# Shaping a nanobody against the toxin RelE

A helical asparagine, able both to donate and to accept hydrogen bonds, marks the site studied here on the addiction module toxin RelE from unclassified Spirochaetota. The binder is a nanobody. Every structure and binding outcome below is computed, and none comes from measurement.

Target sequence: MMYHIEIENRCLKELKRLDKKILRKAVDIIENQIALDPYNAKHLTGPYKGMYSYRYGDYRIIYEIIEKRITIIVLRIGHRKNVYDGL

Starting nanobody: QVQLVESGGGLVQAGGSLRLSCAASGFTFSSKTMHWYRQAPGKEREWVAAIQPDGSNTHYADSVKGRFTISRDNAKNTVYLQMNSLKPEDTAVYYCNVLRLGEDGRSYPYWGQGTQVTVSA

Numbering runs sequentially along each chain and follows no antibody scheme. The asparagine is target N32. At the outset, the nanobody's CDR1 and CDR2 loops gather around it, while CDR3 lies along the target strand containing I5, E6 and I7. Mutations always refer to the binder, and each candidate is built on the running best and compared with it.

## 1. S107F

If you make S107F in this binder, predicted binding goes down sharply. S107 in CDR3 rests against target I5 and hydrogen bonds to its backbone through both main chain and side chain. With phenylalanine, the model cannot place the binder reliably. The ring lacks a hydroxyl and is probably too large for such a close approach.

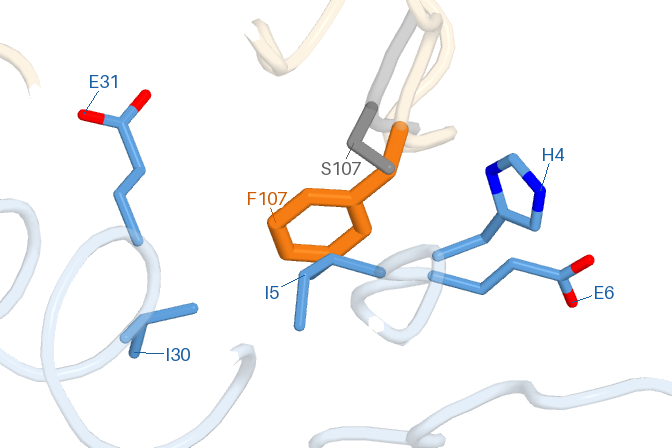
S107F laid onto the earlier pose near target H4, I5 and E6, with the old side chain gray, the new one orange and target residues blue. Throughout, dashed lines are the polar contacts of just the one model drawn; the text follows the consensus of the predictions, so the two can differ.

## 2. P53H

In the P53H variant, predicted recognition of the target is poorer than in the running best. P53 in CDR2 sits against target N32, whereas the histidine variant has no dependable docking. Proline's compact ring may both fit this spot and restrain the loop.

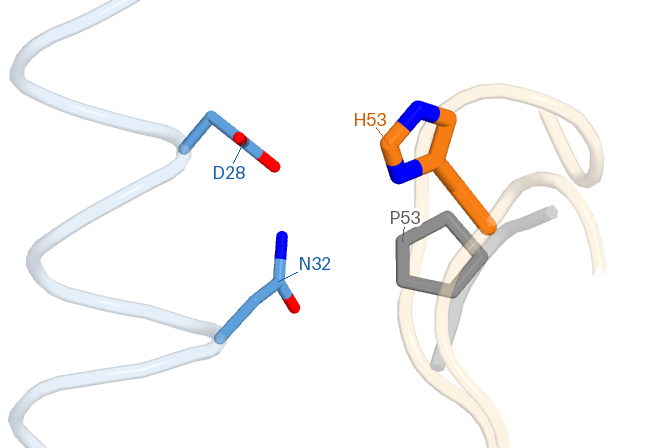
P53H beside target D28 and N32.

## 3. S31E

Per the model, S31E boosts affinity for the target, and it becomes the running best. Serine and glutamate at this CDR1 position make the same backbone hydrogen bond to target N32, so the contacts do not explain the gain. The binder now has its own E31, distinct from target E31.

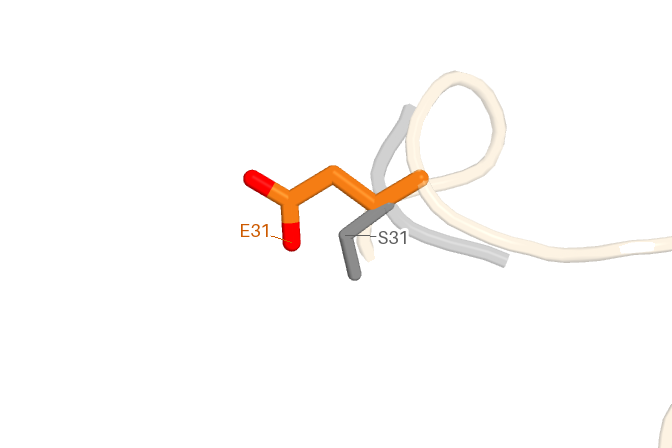
S31E, with no target residue close enough to be drawn.

## 4. L99F

The predicted effect of L99F on binding is unfavorable. L99 in CDR3 touches target M2, and the larger phenylalanine reaches target H4 as well. However, binder Y37 loses its contact with M2, a trade that may cost more than it returns. The running best keeps leucine.

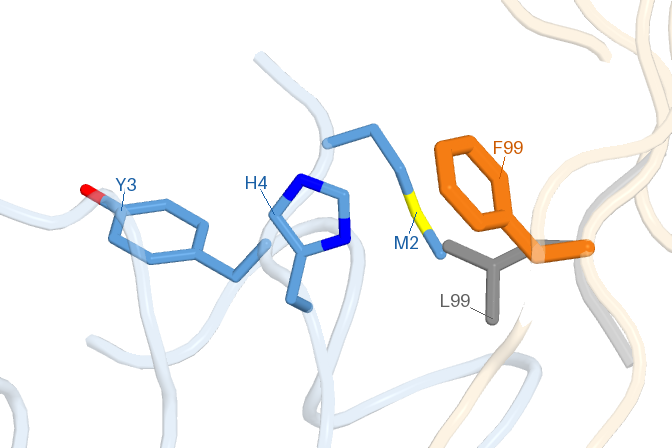
L99F near target M2, Y3 and H4.

## 5. Q52R/G105W

With Q52R/G105W, predicted binding falls steeply. In the running best, Q52 in CDR2 hydrogen bonds to target Q33 and the N32 backbone and leans on L36. G105 in CDR3 pairs backbone to backbone with target I7. The variant finds no reliable placement. Either larger side chain could crowd the interface, and this candidate cannot separate them.

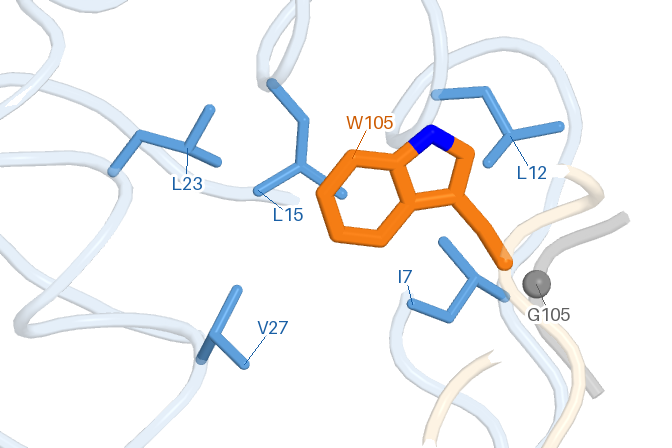
G105W near target I7, L12 and V27.

## 6. E31V

The E31V variant is predicted to recognize the target far more poorly than the running best. Valine retains the backbone hydrogen bond to target N32, so the contacts again give no explanation. Losing the charge or branching close to the backbone might matter, but both are conjecture.

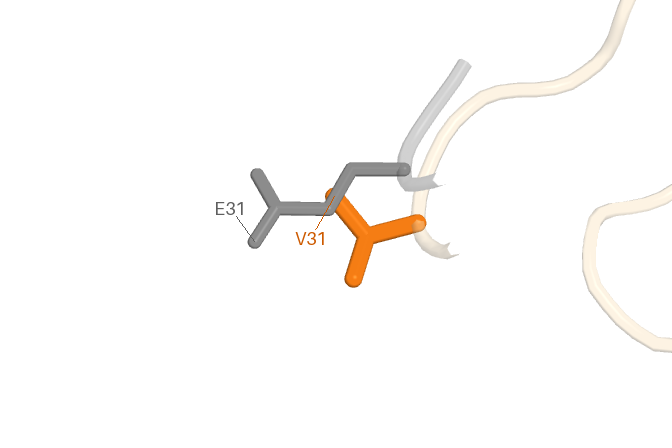
E31V, with no target residue within drawing range.

## 7. R106F

According to the model, R106F lowers affinity. R106 in CDR3 lies against target E6 and forms a salt bridge with it. Phenylalanine keeps the touch but cannot pair with the carboxylate, which suggests that the positive charge is valuable here.

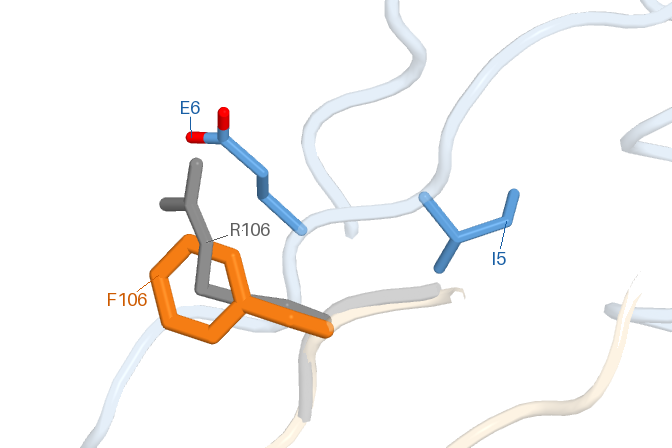
R106F beside target I5 and E6.

## 8. E103L

For E103L, the computed effect on binding is unfavorable. Glutamate at this CDR3 position only grazes target L12, and leucine does no more. The contacts leave the loss unexplained, though a largely exposed position would give a hydrophobic side chain little to bury.

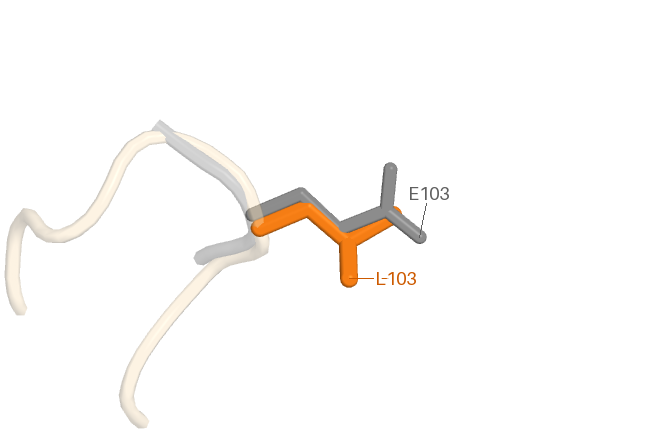
E103L, with no target residue near enough to appear.

## 9. L101P/R106G

If you introduce L101P/R106G, predicted binding drops a long way. L101 in CDR3 nestles against target I5, I7 and E31 and makes a backbone hydrogen bond to that glutamate. Proline shortens this reach and has no backbone NH, while glycine at 106 cannot form the salt bridge to target E6. The complex is no longer modelled with confidence, and either mutation could be responsible.

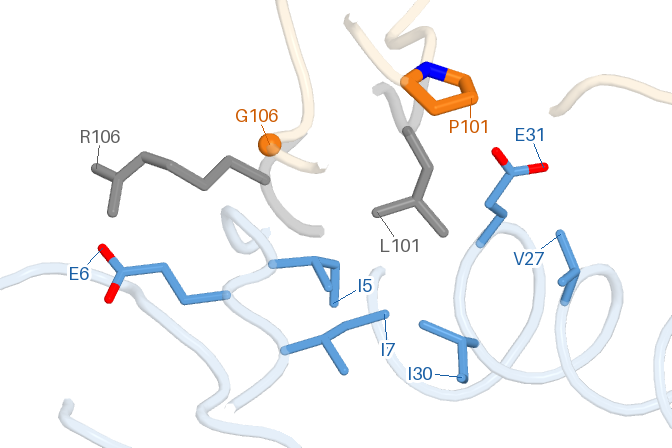
L101P/R106G laid onto the earlier pose near target I5, E6, I7 and E31.

## 10. P53S

In the P53S variant, modelled recognition is weaker than in the running best. Serine keeps no lasting hold on the target, where proline touched N32. Binder Q52 loses its hydrogen bonds to target N32 and Q33, and binder T33 exchanges a hydrogen bond to N32 for one to its backbone and a closer fit. Proline therefore seems to position its neighbors too.

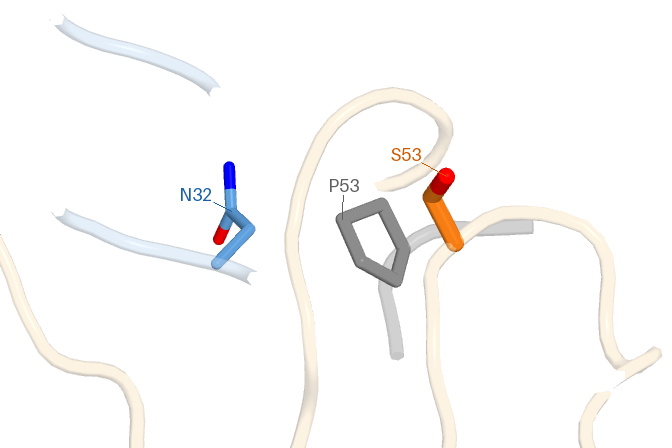
P53S beside target N32.

## 11. G105L

Per the model, G105L greatly lowers affinity. Glycine's backbone pairing with target I7 gives way to an uncertain docking. Because this mutation stands alone, it shows that a large side chain at 105 is enough to upset the prediction. Glycine may supply either the clearance or the backbone angles the loop needs.

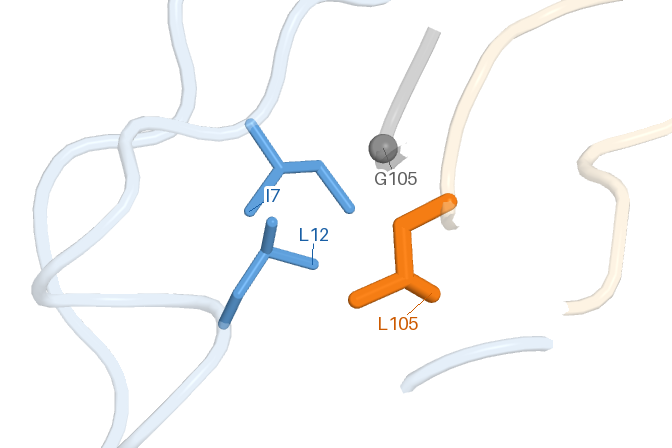
G105L laid onto the earlier pose near target I7 and L12.

## 12. K32Q/G55A

The predicted effect of K32Q/G55A is strongly unfavorable. K32 in CDR1 forms a salt bridge with target E31, but neutral glutamine merely brushes target E31 and N32. Position 55 in CDR2 has no persistent contact as glycine or alanine. Binder Q52 also loses its bond to target Q33, and R106 its packing against target E6. The missing salt bridge is a plausible cause, though G55A may contribute.

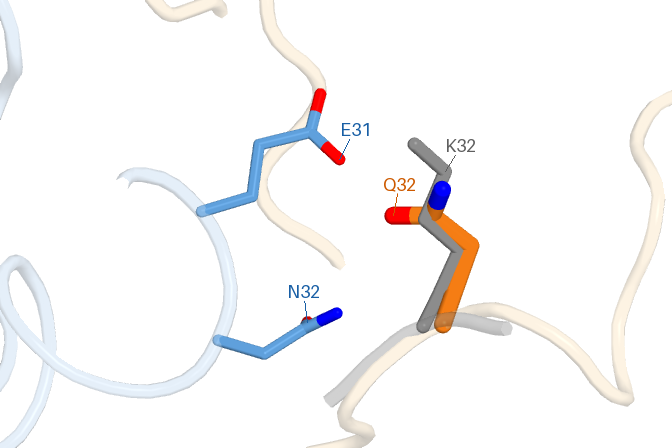
K32Q beside target E31 and N32.

## 13. P53H

If you make P53H again, now alongside S31E, predicted binding goes down sharply. As before, proline's contact with target N32 gives way to a complex the model cannot settle. Since small serine also fares poorly here, histidine's bulk is unlikely to be the whole explanation.

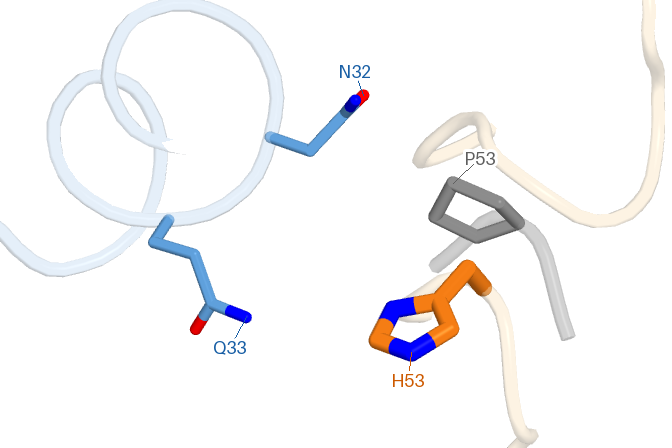
P53H beside target N32 and Q33.

## 14. S107G

With S107G, predicted recognition is poorer than in the running best. Glycine preserves the main-chain pairing with target I5 but loses serine's side-chain hydrogen bond and packing. Elsewhere, binder Q52 and P53 lose contacts around target N32 and L36, while T33 gains some with N32 and L99 reaches target E31. Together with S107F, this suggests that position 107 needs a small side chain with a hydroxyl.

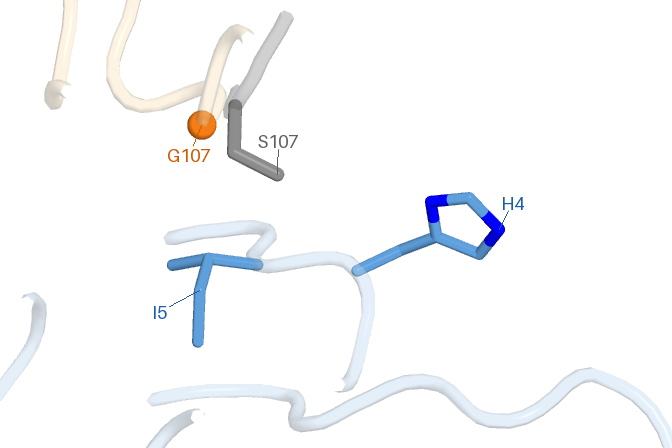
S107G beside target H4 and I5.

## 15. T33N/H35R

The model indicates that T33N/H35R greatly reduces affinity. In CDR1, T33 hydrogen bonds to target N32 through backbone and side chain, and H35 touches target M2. The variant has no trustworthy placement. Asparagine may misalign the bonding, or arginine's charge may suit methionine poorly, but neither mutation is isolated.

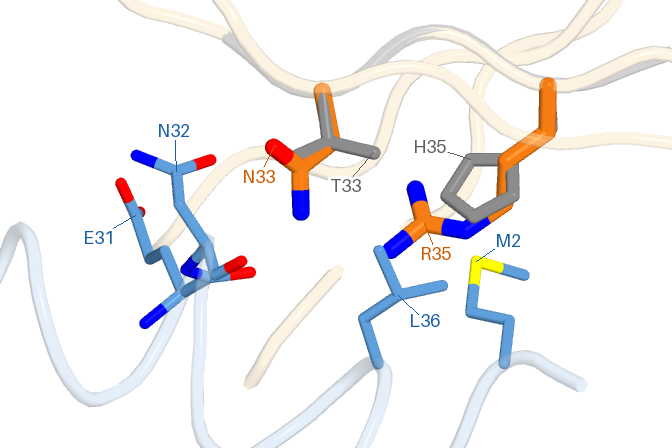
T33N/H35R laid onto the earlier pose near target M2, E31, N32 and L36.

## 16. L101I

The computed effect of L101I on binding is unfavorable. Isoleucine keeps the contacts with target I5 and E31, including the backbone hydrogen bond, but touches I30 in place of I7. The side chains are isomers, so shape is the likely difference, with leucine's more distant branch reaching I7 better.

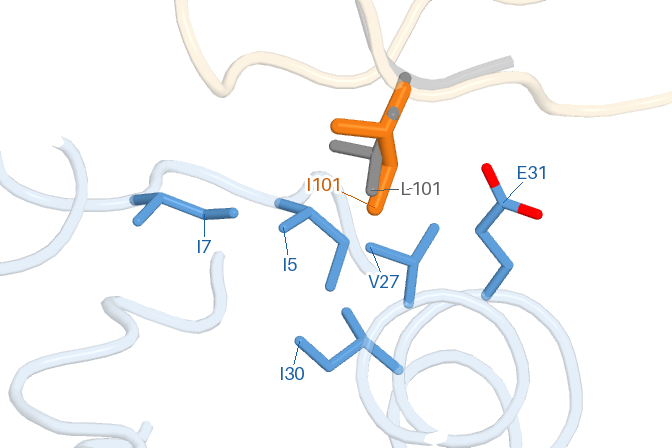
L101I among target I5, I7, V27, I30 and E31.

## 17. E31Y/G105A

With E31Y/G105A, predicted binding falls far. The running best bonds through its backbone to target N32 at position 31 and to target I7 at position 105, whereas the variant cannot be docked with confidence. Both positions have proved sensitive on their own, so the loss cannot be assigned to either mutation.

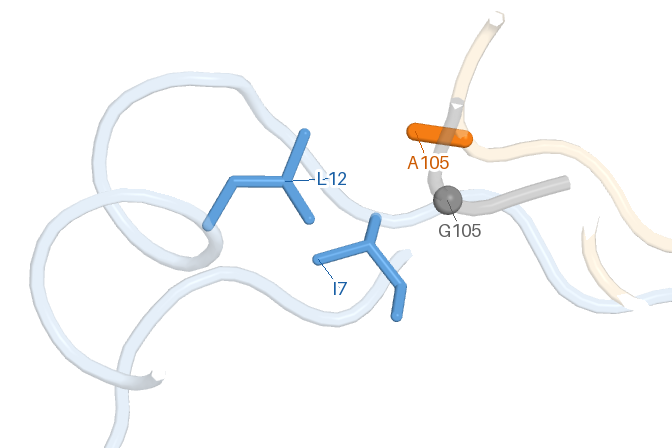
G105A near target I7 and L12.

## 18. H35L

In the H35L variant, predicted recognition is improved, and it becomes the running best. Leucine touches target M2 as histidine did. Binder T33 now meets M2 too, while Y37 lets go of it. A nonpolar side chain is probably a better partner for methionine than the polar imidazole ring.

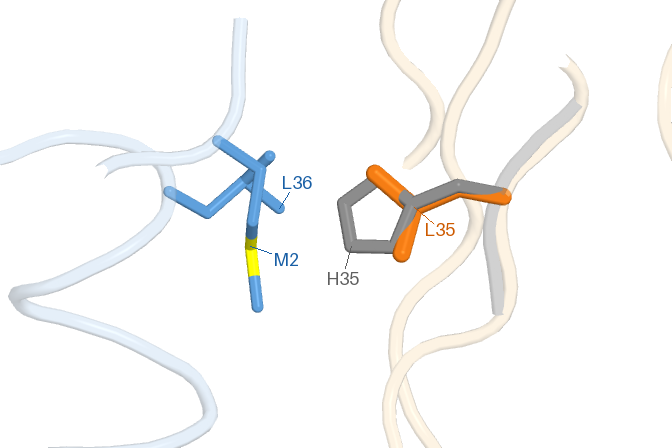
H35L near target M2 and L36.

## 19. L99F/R100I

Per the model, L99F/R100I boosts affinity, and both mutations are carried forward. F99 again extends from target M2 to H4. Position 100 in CDR3 only skims target E31 as arginine or isoleucine, but binder K32 now lies against that glutamate in addition to forming its salt bridge. L99F alone was unfavorable before H35L, so the gain could reflect R100I, the new surroundings of M2, or their combination.

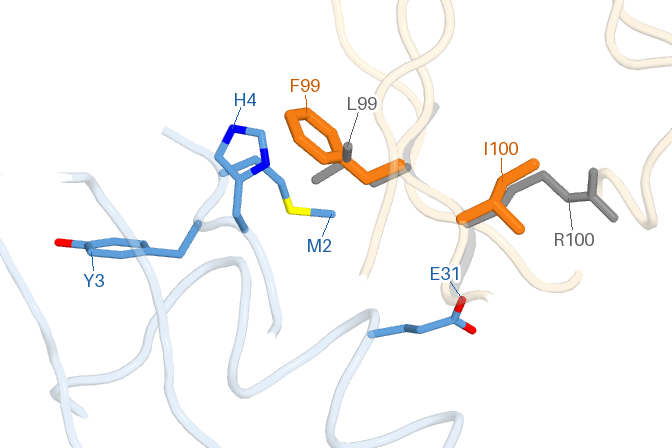
L99F/R100I near target M2, Y3, H4 and E31.

## The resulting design

The best design overall carries S31E/H35L/L99F/R100I. It is predicted to bind far better than the starting nanobody, and its interface is modelled with confidence.

Final nanobody: QVQLVESGGGLVQAGGSLRLSCAASGFTFSEKTMLWYRQAPGKEREWVAAIQPDGSNTHYADSVKGRFTISRDNAKNTVYLQMNSLKPEDTAVYYCNVFILGEDGRSYPYWGQGTQVTVSA

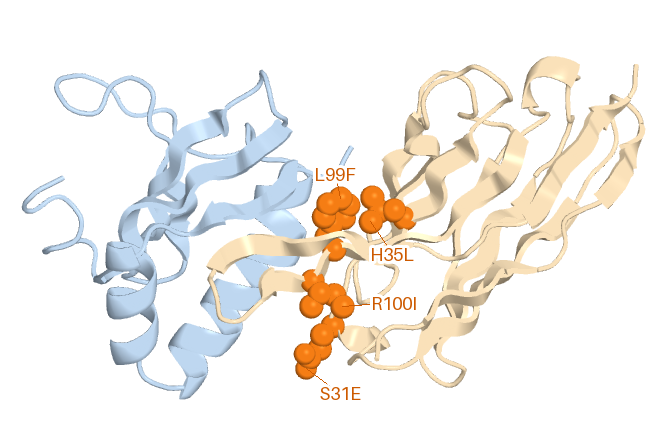
The whole final complex, with the target pale blue, the binder pale orange and side chains that differ from the start as orange spheres.

## What this target wants from a binder

Along the target strand, the predictions favor close backbone pairing, with glycine at binder position 105 opposite I7 and serine at 107 opposite I5. Between them, positively charged R106 complements target E6, while leucine at 101 fits against target I5, I7 and E31.

At the helix, they favor keeping binder K32 opposite target E31, and T33, Q52 and P53 around target N32. Of these, only proline is tested by single mutations. Glutamate is preferred at binder 31 and 103, for reasons the contacts do not reveal.

Around target M2, the predictions favor nonpolar leucine at binder 35, with phenylalanine at 99 supported only in the company of L35 and I100. They disfavor bulk at 105 or 107, replacing P53, reshaping L101, and removing the charges that face the target's glutamates.